# A minibinder against LuxU

The binder covers a helical face of LuxU, a phosphorelay protein from Vibrio, where nonpolar side chains lie among polar and acidic ones. It has 89 residues and meets this surface with its first two helices. All structures and binding effects here come from computation, and none has been checked by experiment.

Target sequence: MELINKNKIAHLAQEIGEENVPILLDIFLSELSAYTQKLADQNLPDKIEYLKDISHALKSSAASFGADKLCAKAVDIDSKGKANCIFDEAEEVAAMRALIEETHRCYCHLMD

Starting binder, the first lead: SSEEEKRQQRKGVLPMLVNFGRSLIEEIREIEGLERRSPGQRRRLVRAKQQLEQVVRLVPKFLDVLPDLDERDRARYDQFIAEAREFLQ

In silico complex, binder last:
Amino acid sequence: MELINKNKIAHLAQEIGEENVPILLDIFLSELSAYTQKLADQNLPDKIEYLKDISHALKSSAASFGADKLCAKAVDIDSKGKANCIFDEAEEVAAMRALIEETHRCYCHLMD
Amino acid sequence: SSEEEKRQQRKGVLPMLVNFGRSLIEEIREIEGLERRSPGQRRRLVRAKQQLEQVVRLVPKFLDVLPDLDERDRARYDQFIAEAREFLQ
Repeated sequence: MELINKNKIAHLAQEIGEENVPILLDIFLSELSAYTQKLADQNLPDKIEYLKDISHALKSSAASFGADKLCAKAVDIDSKGKANCIFDEAEEVAAMRALIEETHRCYCHLMD
Repeated sequence: SSEEEKRQQRKGVLPMLVNFGRSLIEEIREIEGLERRSPGQRRRLVRAKQQLEQVVRLVPKFLDVLPDLDERDRARYDQFIAEAREFLQ
């Protein structure tokens, strides 16, 4: 399972034009940055609810950009949320933050 | 099928674009509502407007490659585009 599935990026380039792919990637990276900032915010009152919300969004956005590891994690959290599973907040928040940060770095290097 | 995967990829980008565009509108309103803006805030304002212009350009391109999108969803995306364009005037 890859951090970046480049076939998905190539498909986007074919559909929308190569010149637009960096713009889409910048938007995706902005989404990821916003998520890690919120998950790190000590004043966020319900980090598990937020984690479920962003996981639902990431199922489609991460899949669209080929972030397969991130997508798989988002699917797992979304499924557990729908099943009313109990979350270890500290563990799940830390795991998602680390994966988002790693994914973000990989896309930044791809764009350099 | 491969065609269904490509269709889902195109559909998956649209909510991201709209959510980002709405966040940009909120951010621009916040910065423009300040009595004083720092040089960093002024630069961010210019960039946020440029980003919103790109979102408004890109959403129709994805709608054009999704001819089977249901009428309700298309109307929502069209409404967003209209609102964002008016906001940028």

Mutant 1. What L to H at position 58 does, basically, is cut predicted binding sharply. On the binder's second helix, L58 packs against target N20, I23 and L24. H58 hydrogen-bonds to N20 but leaves L24, and binder R57 loses its own bond to N20. Despite new contacts elsewhere, a polar ring is probably a poor fit for this largely nonpolar spot.

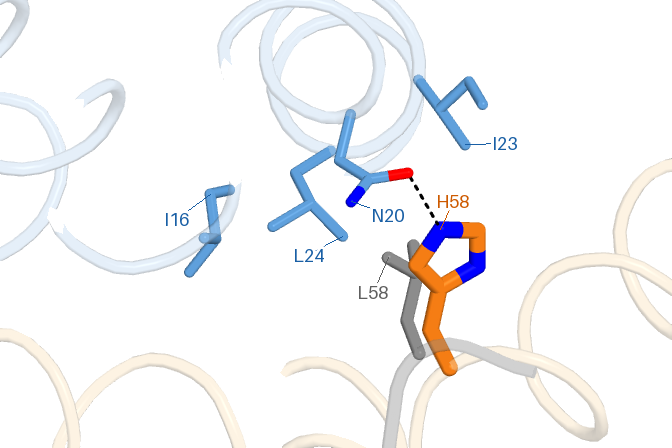
L to H at position 58 near target N20, I23 and L24, with the old side chain gray, the new one orange and target residues blue. Dashes in these pictures mark polar contacts in a single prediction; the description keeps to bonds found in a majority of the models.

Mutant 2. For R to G at position 57, K to M at 61 and F to W at 62, the computed binding call is a large loss. G57 gives up the hydrogen bond to target N20, while M61 still touches target I16. The bulkier W62 keeps target L12 and I16 but trades nonpolar L24 for charged E15. Either loss could matter, as could glycine's tendency to loosen a helix.

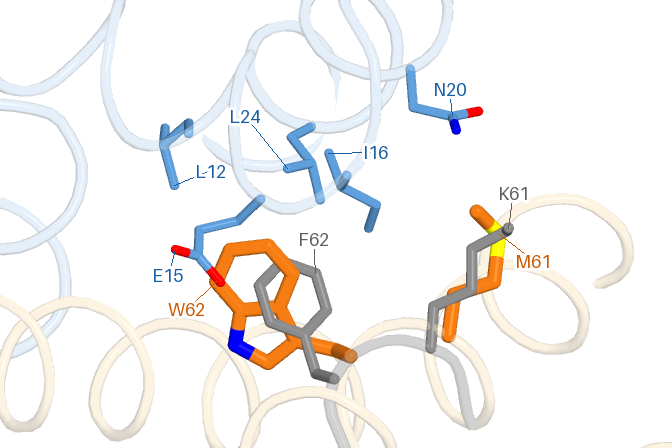
F to W at position 62 and K to M at 61, with target L12, E15, I16 and L24.

Mutant 3. Under M to G at position 16, Q to K at 50 and R to V at 57, predicted affinity falls steeply. No reliable bound arrangement emerges. In the current lead, M16 reaches from the first helix to target I27, F28, S61 and F65, and glycine has no side chain to fill that space. This is a plausible cause, though the R57 hydrogen bond is also removed.

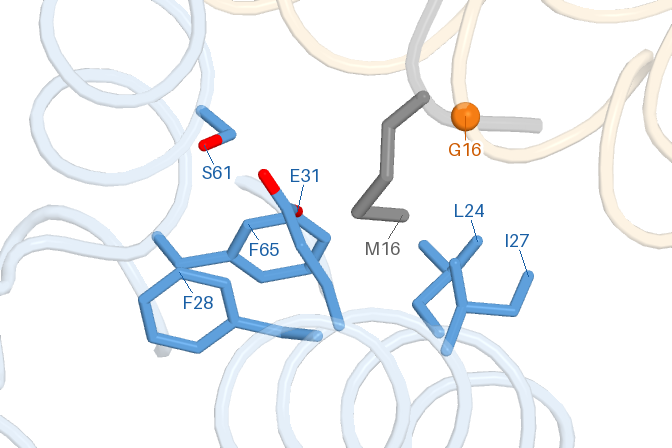
M to G at position 16, with target I27, F28, S61 and F65.

Mutant 4. The F to Y change at position 20 seems to do next to nothing to modeled binding. The ring stays against target I27 and now also meets S30, so the site appears to tolerate an added hydroxyl. The current lead keeps F20.

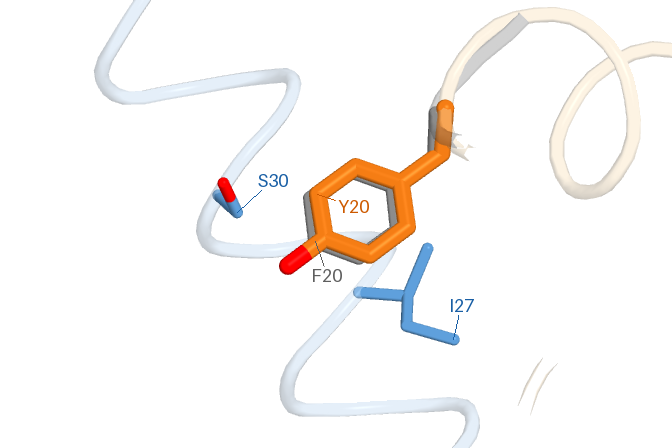
F to Y at position 20, with target I27 and S30.

Mutant 5. The combined effect of R to E at position 10, M to R at 16 and F to W at 20 is much weaker predicted binding. The binder docks differently. E10 loses the salt bridge to target E15, R16 leaves the methionine's site for target I16 and E19, and W20 moves to target L12 and E15. Reversing one charge and putting another at a nonpolar site probably undermines the original fit.

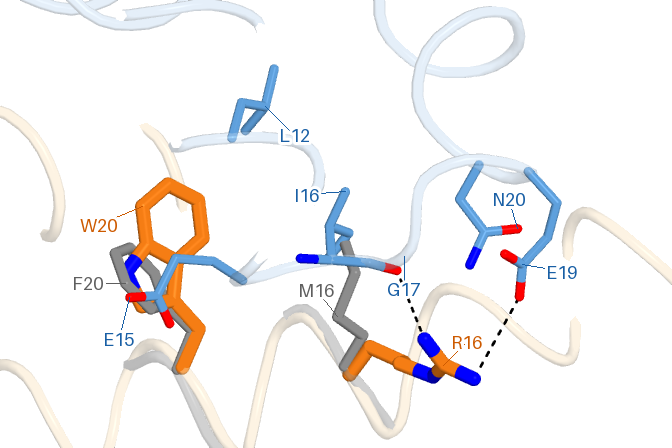
M to R at position 16 and F to W at 20 near target L12, E15, I16 and E19, with the old binder overlaid on the new pose.

Mutant 6. The computed binding call for R to F at position 47 is a gain. R47, on the second helix, only grazes target D26, and F47 makes no lasting contact, so the contacts do not explain the result. This mutant becomes the current lead.

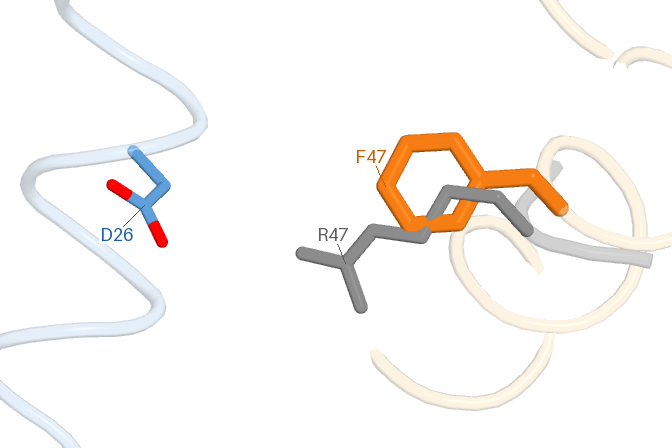
R to F at position 47, with target D26.

Mutant 7. Under L to V at position 17, F to W at 20 and V to L at 65, expected affinity goes down. The shorter V17 touches target I27 instead of L24, W20 spans target I23 and I27, and L65 meets target E15. Binder R10 stops packing against E15, and R57 loses its bond to target N20. The new packing apparently fails to repay these losses.

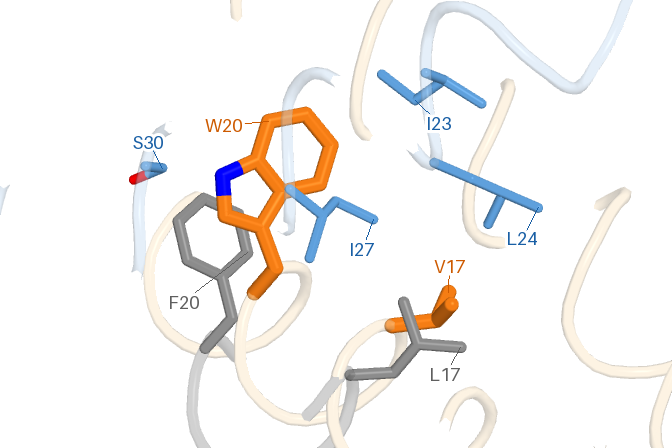
F to W at position 20 and L to V at 17, with target I23, L24 and I27.

Mutant 8. Changing M to G at position 16, R to V at 57 and K to I at 61 seems to hurt modeled binding badly. As in mutant 3, the binder finds no convincing placement. The two share G16 and V57, which points to the lost methionine packing, the lost bond to target N20, or both.

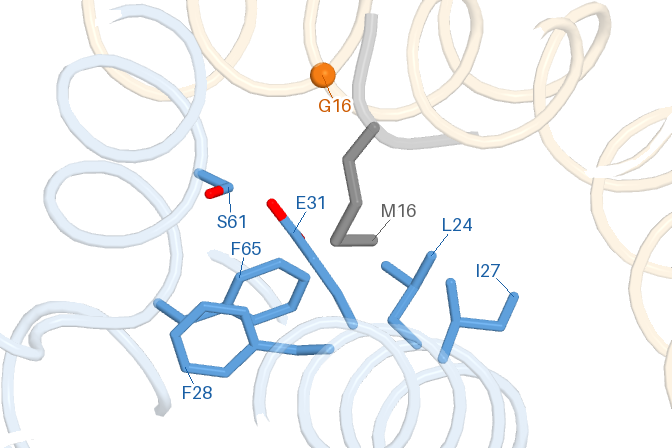
M to G at position 16, with target L24, I27, F28 and F65.

Mutant 9. What Q to A at position 9, F to A at 20 and F to A at 62 do together is reduce predicted binding. A9 keeps a backbone hydrogen bond to target S64 but lacks the glutamine amide that bonds to the backbone of target K8 and S64. A20 trades target I27 for E31, and A62 only brushes I16 where F62 covered target L12, I16 and L24. New backbone bonds from binder Q8 and G12 to S64 apparently cannot compensate.

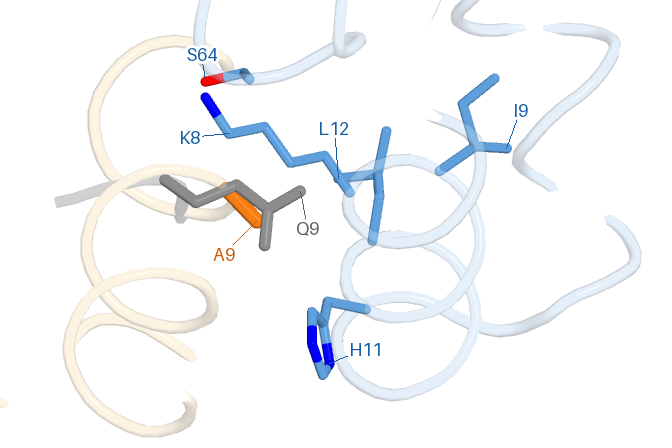
Q to A at position 9, with target K8, H11, L12 and S64.

Mutant 10. For K to R at position 6, F to S at 20 and E to R at 26, the modeled binding call is a gain. R6, like K6, only skims target H11, and position 26 stays off the target. S20 meets target E31 instead of I27, while binder Q51 and V55 now pack against I27 and Q51 hydrogen-bonds to target S30. Removing the ring may let the second helix settle closer, though no substitution is isolated here. All three carry forward with F47 in the current lead.

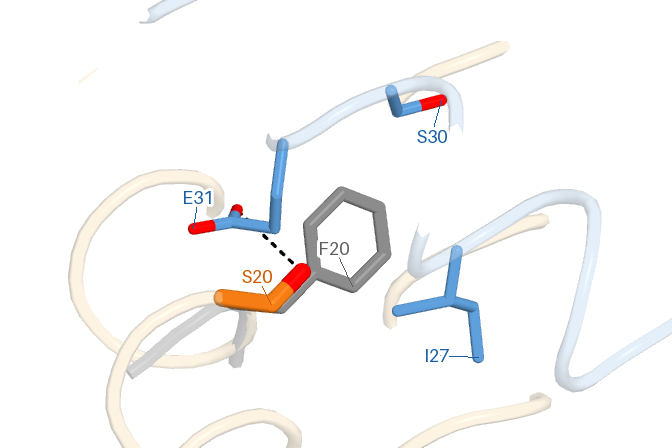
F to S at position 20, with target I27, S30 and E31.

Mutant 11. Under R to V at position 57, L to F at 58 and Q to G at 79, predicted affinity drops. F58 adds target I23 and I27 to the leucine's N20 and L24, but V57 cannot bond to N20. G79 makes no contact and might loosen the third helix. The binder still docks with V57, making G16 the likelier cause of the failed docking in mutants 3 and 8.

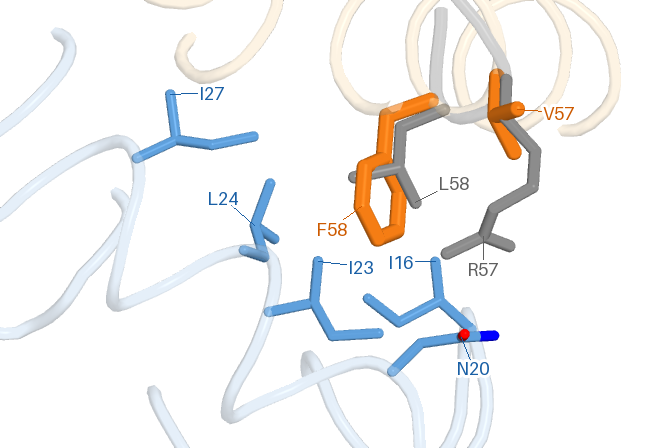
L to F at position 58 and R to V at 57, with target N20, I23, L24 and I27.

Mutant 12. Changing R to K at position 6, S to F at 20 and F to R at 47 seems to hurt computed binding severely. K6 touches target H11, and R47 makes no lasting contact. F20 reclaims target I27, while binder Q51 and V55 leave it and the Q51 bond to target S30 disappears, consistent with the ring crowding them out. Only R26 now differs from the start, so it is unlikely to explain the earlier gain alone.

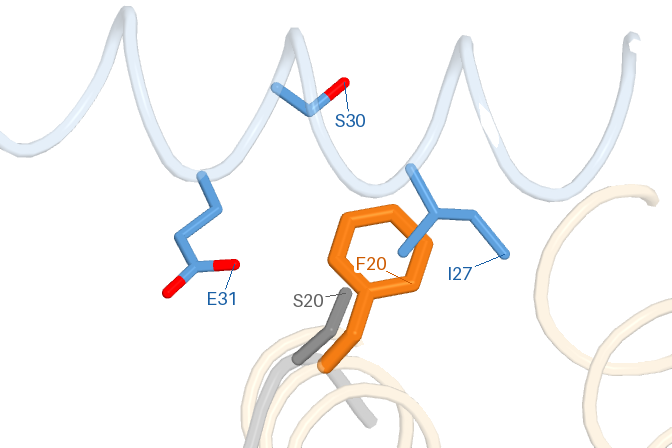
S to F at position 20, with target I27, S30 and E31.

Mutant 13. The net effect of R to P at position 10, G to M at 12 and V to A at 65 is far weaker predicted binding. P10 forfeits the salt bridge to target E15, and A65 remains marginal. M12 packs against target S60 where glycine left room, and binder Q9 loses its backbone bond to target S64. Proline and added bulk could each disturb the first helix's seating.

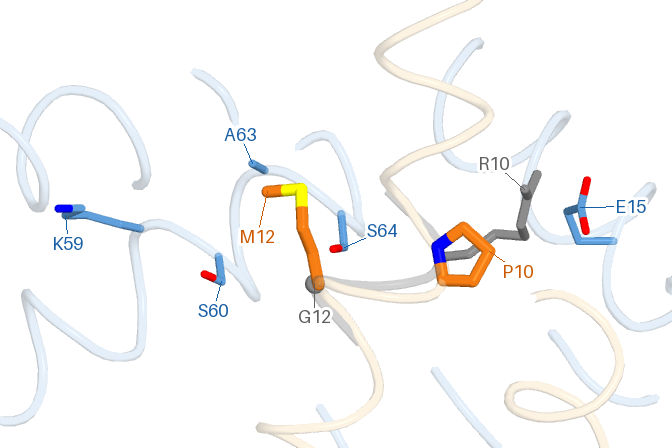
G to M at position 12 and R to P at 10, with target E15, S60 and S64.

Mutant 14. The computed binding call for V to L at position 55 is a loss. Both side chains pack against target I27, but with leucine, binder Q51 no longer does, although L58 gains target I23. The extra length probably crowds a spot that valine already fits.

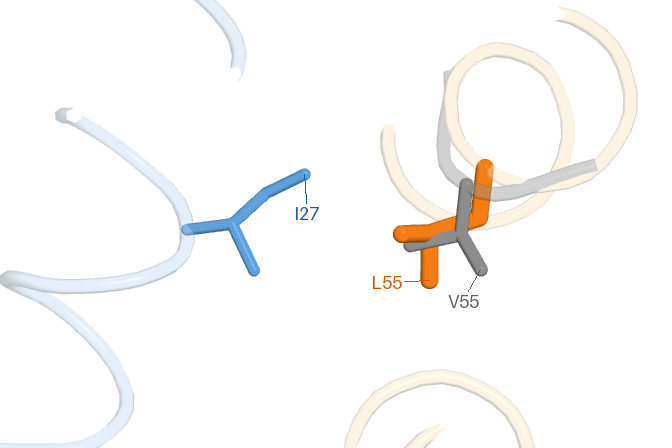
V to L at position 55, with target I27.

Mutant 15. Under S to N at position 20, expected affinity holds about steady. N20 of the binder hydrogen-bonds to target S30 and E31 and touches I27, while binder V55 loses I27. These effects may cancel, and the current lead keeps S20.

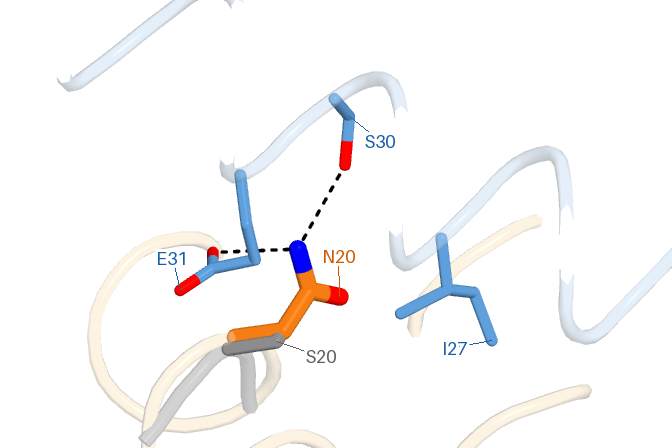
S to N at position 20, with target I27, S30 and E31.

Mutant 16. The K to I change at position 61 seems to leave modeled binding much as it was. In the current lead, K61 only grazes target N20, whereas I61 packs against target I16. Extra nonpolar contact at this edge apparently adds little, and K61 stays.

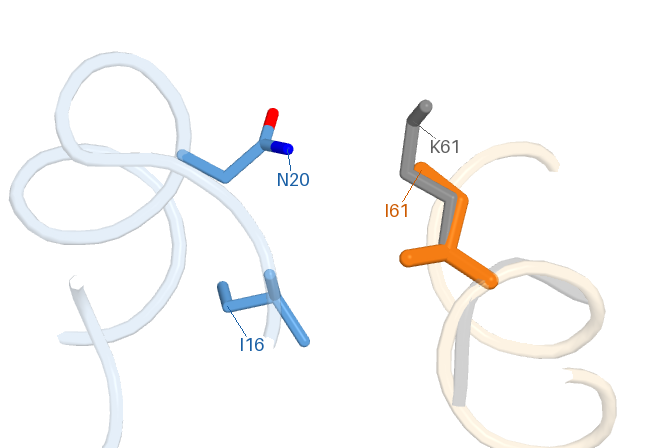
K to I at position 61, with target I16 and N20.

Mutant 17. What L to Y at position 17, F to Q at 47 and R to L at 57 do, basically, is weaken predicted binding greatly. Y17 keeps target L24 but swaps I27 for F65, and neighboring binder M16 loses target I27 and F28, suggesting that the ring displaces it. The bonds from binder R57 to target N20 and from the Q9 backbone to target S64 also go. New hydrogen bonds, from binder Q47 to target S30 and Q51 to target D26, appear insufficient.

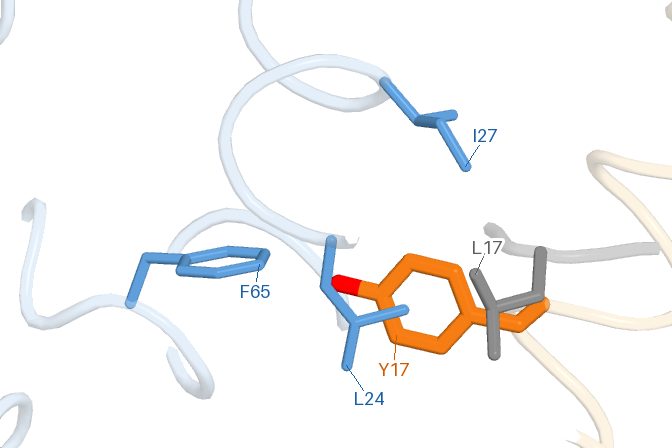
L to Y at position 17, with target L24, I27 and F65.

Mutant 18. For R to K at position 6, Q to Y at 9 and V to L at 13, the modeled binding call is a large loss. K6 meets target E15, and L13 adds target S64 to its F65 contact. Y9 packs broadly but loses the hydrogen bonds to target K8 and S64. Binder R10 loses its salt bridge to E15, binder E5 comes unfavorably near that same acid, and Q51 loses its bond to target S30. The larger side chains probably push the first helix out of register.

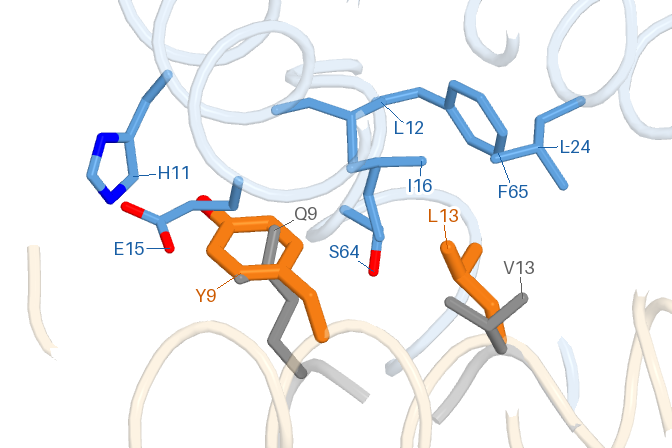
Q to Y at position 9 and V to L at 13 near target H11, L12, S64 and F65, with the old binder overlaid on the new pose.

The best design overall is mutant 10, which carries R6, S20, R26 and F47. It is predicted to bind better than the start, with a confidently modeled interface.

Final sequence: SSEEERRQQRKGVLPMLVNSGRSLIREIREIEGLERRSPGQRRRLVFAKQQLEQVVRLVPKFLDVLPDLDERDRARYDQFIAEAREFLQ

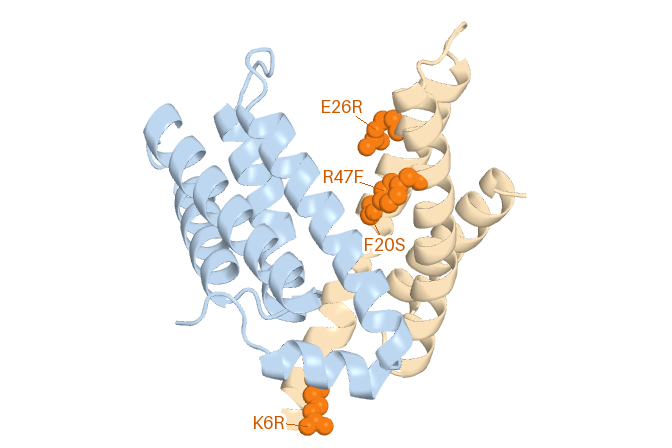
The final complex, with the target pale blue, the binder pale orange and side chains that differ from the start as orange spheres.

The predictions favor a closely fitted nonpolar center: binder M16 against target I27, F28 and F65, V13 against F65, L17 and L58 against L24, V55 against I27, and F62 across L12, I16 and L24. Around it, they favor an amide at binder position 9 for the target's K8 and S64 backbone, a positive charge at 10 for target E15, and hydrogen-bonding side chains at 51 and 57 for target S30 and N20. A small polar residue suits position 20, position 61 accepts K or I, and F47 is favored for reasons the contacts leave open.

The clearest things to avoid are histidine at binder position 58 and leucine at 55. Emptying or charging position 16, removing R10 or R57, and adding bulk at 9, 12, 13, 17 or 62 also accompany weaker predicted binding, though only in combined substitutions.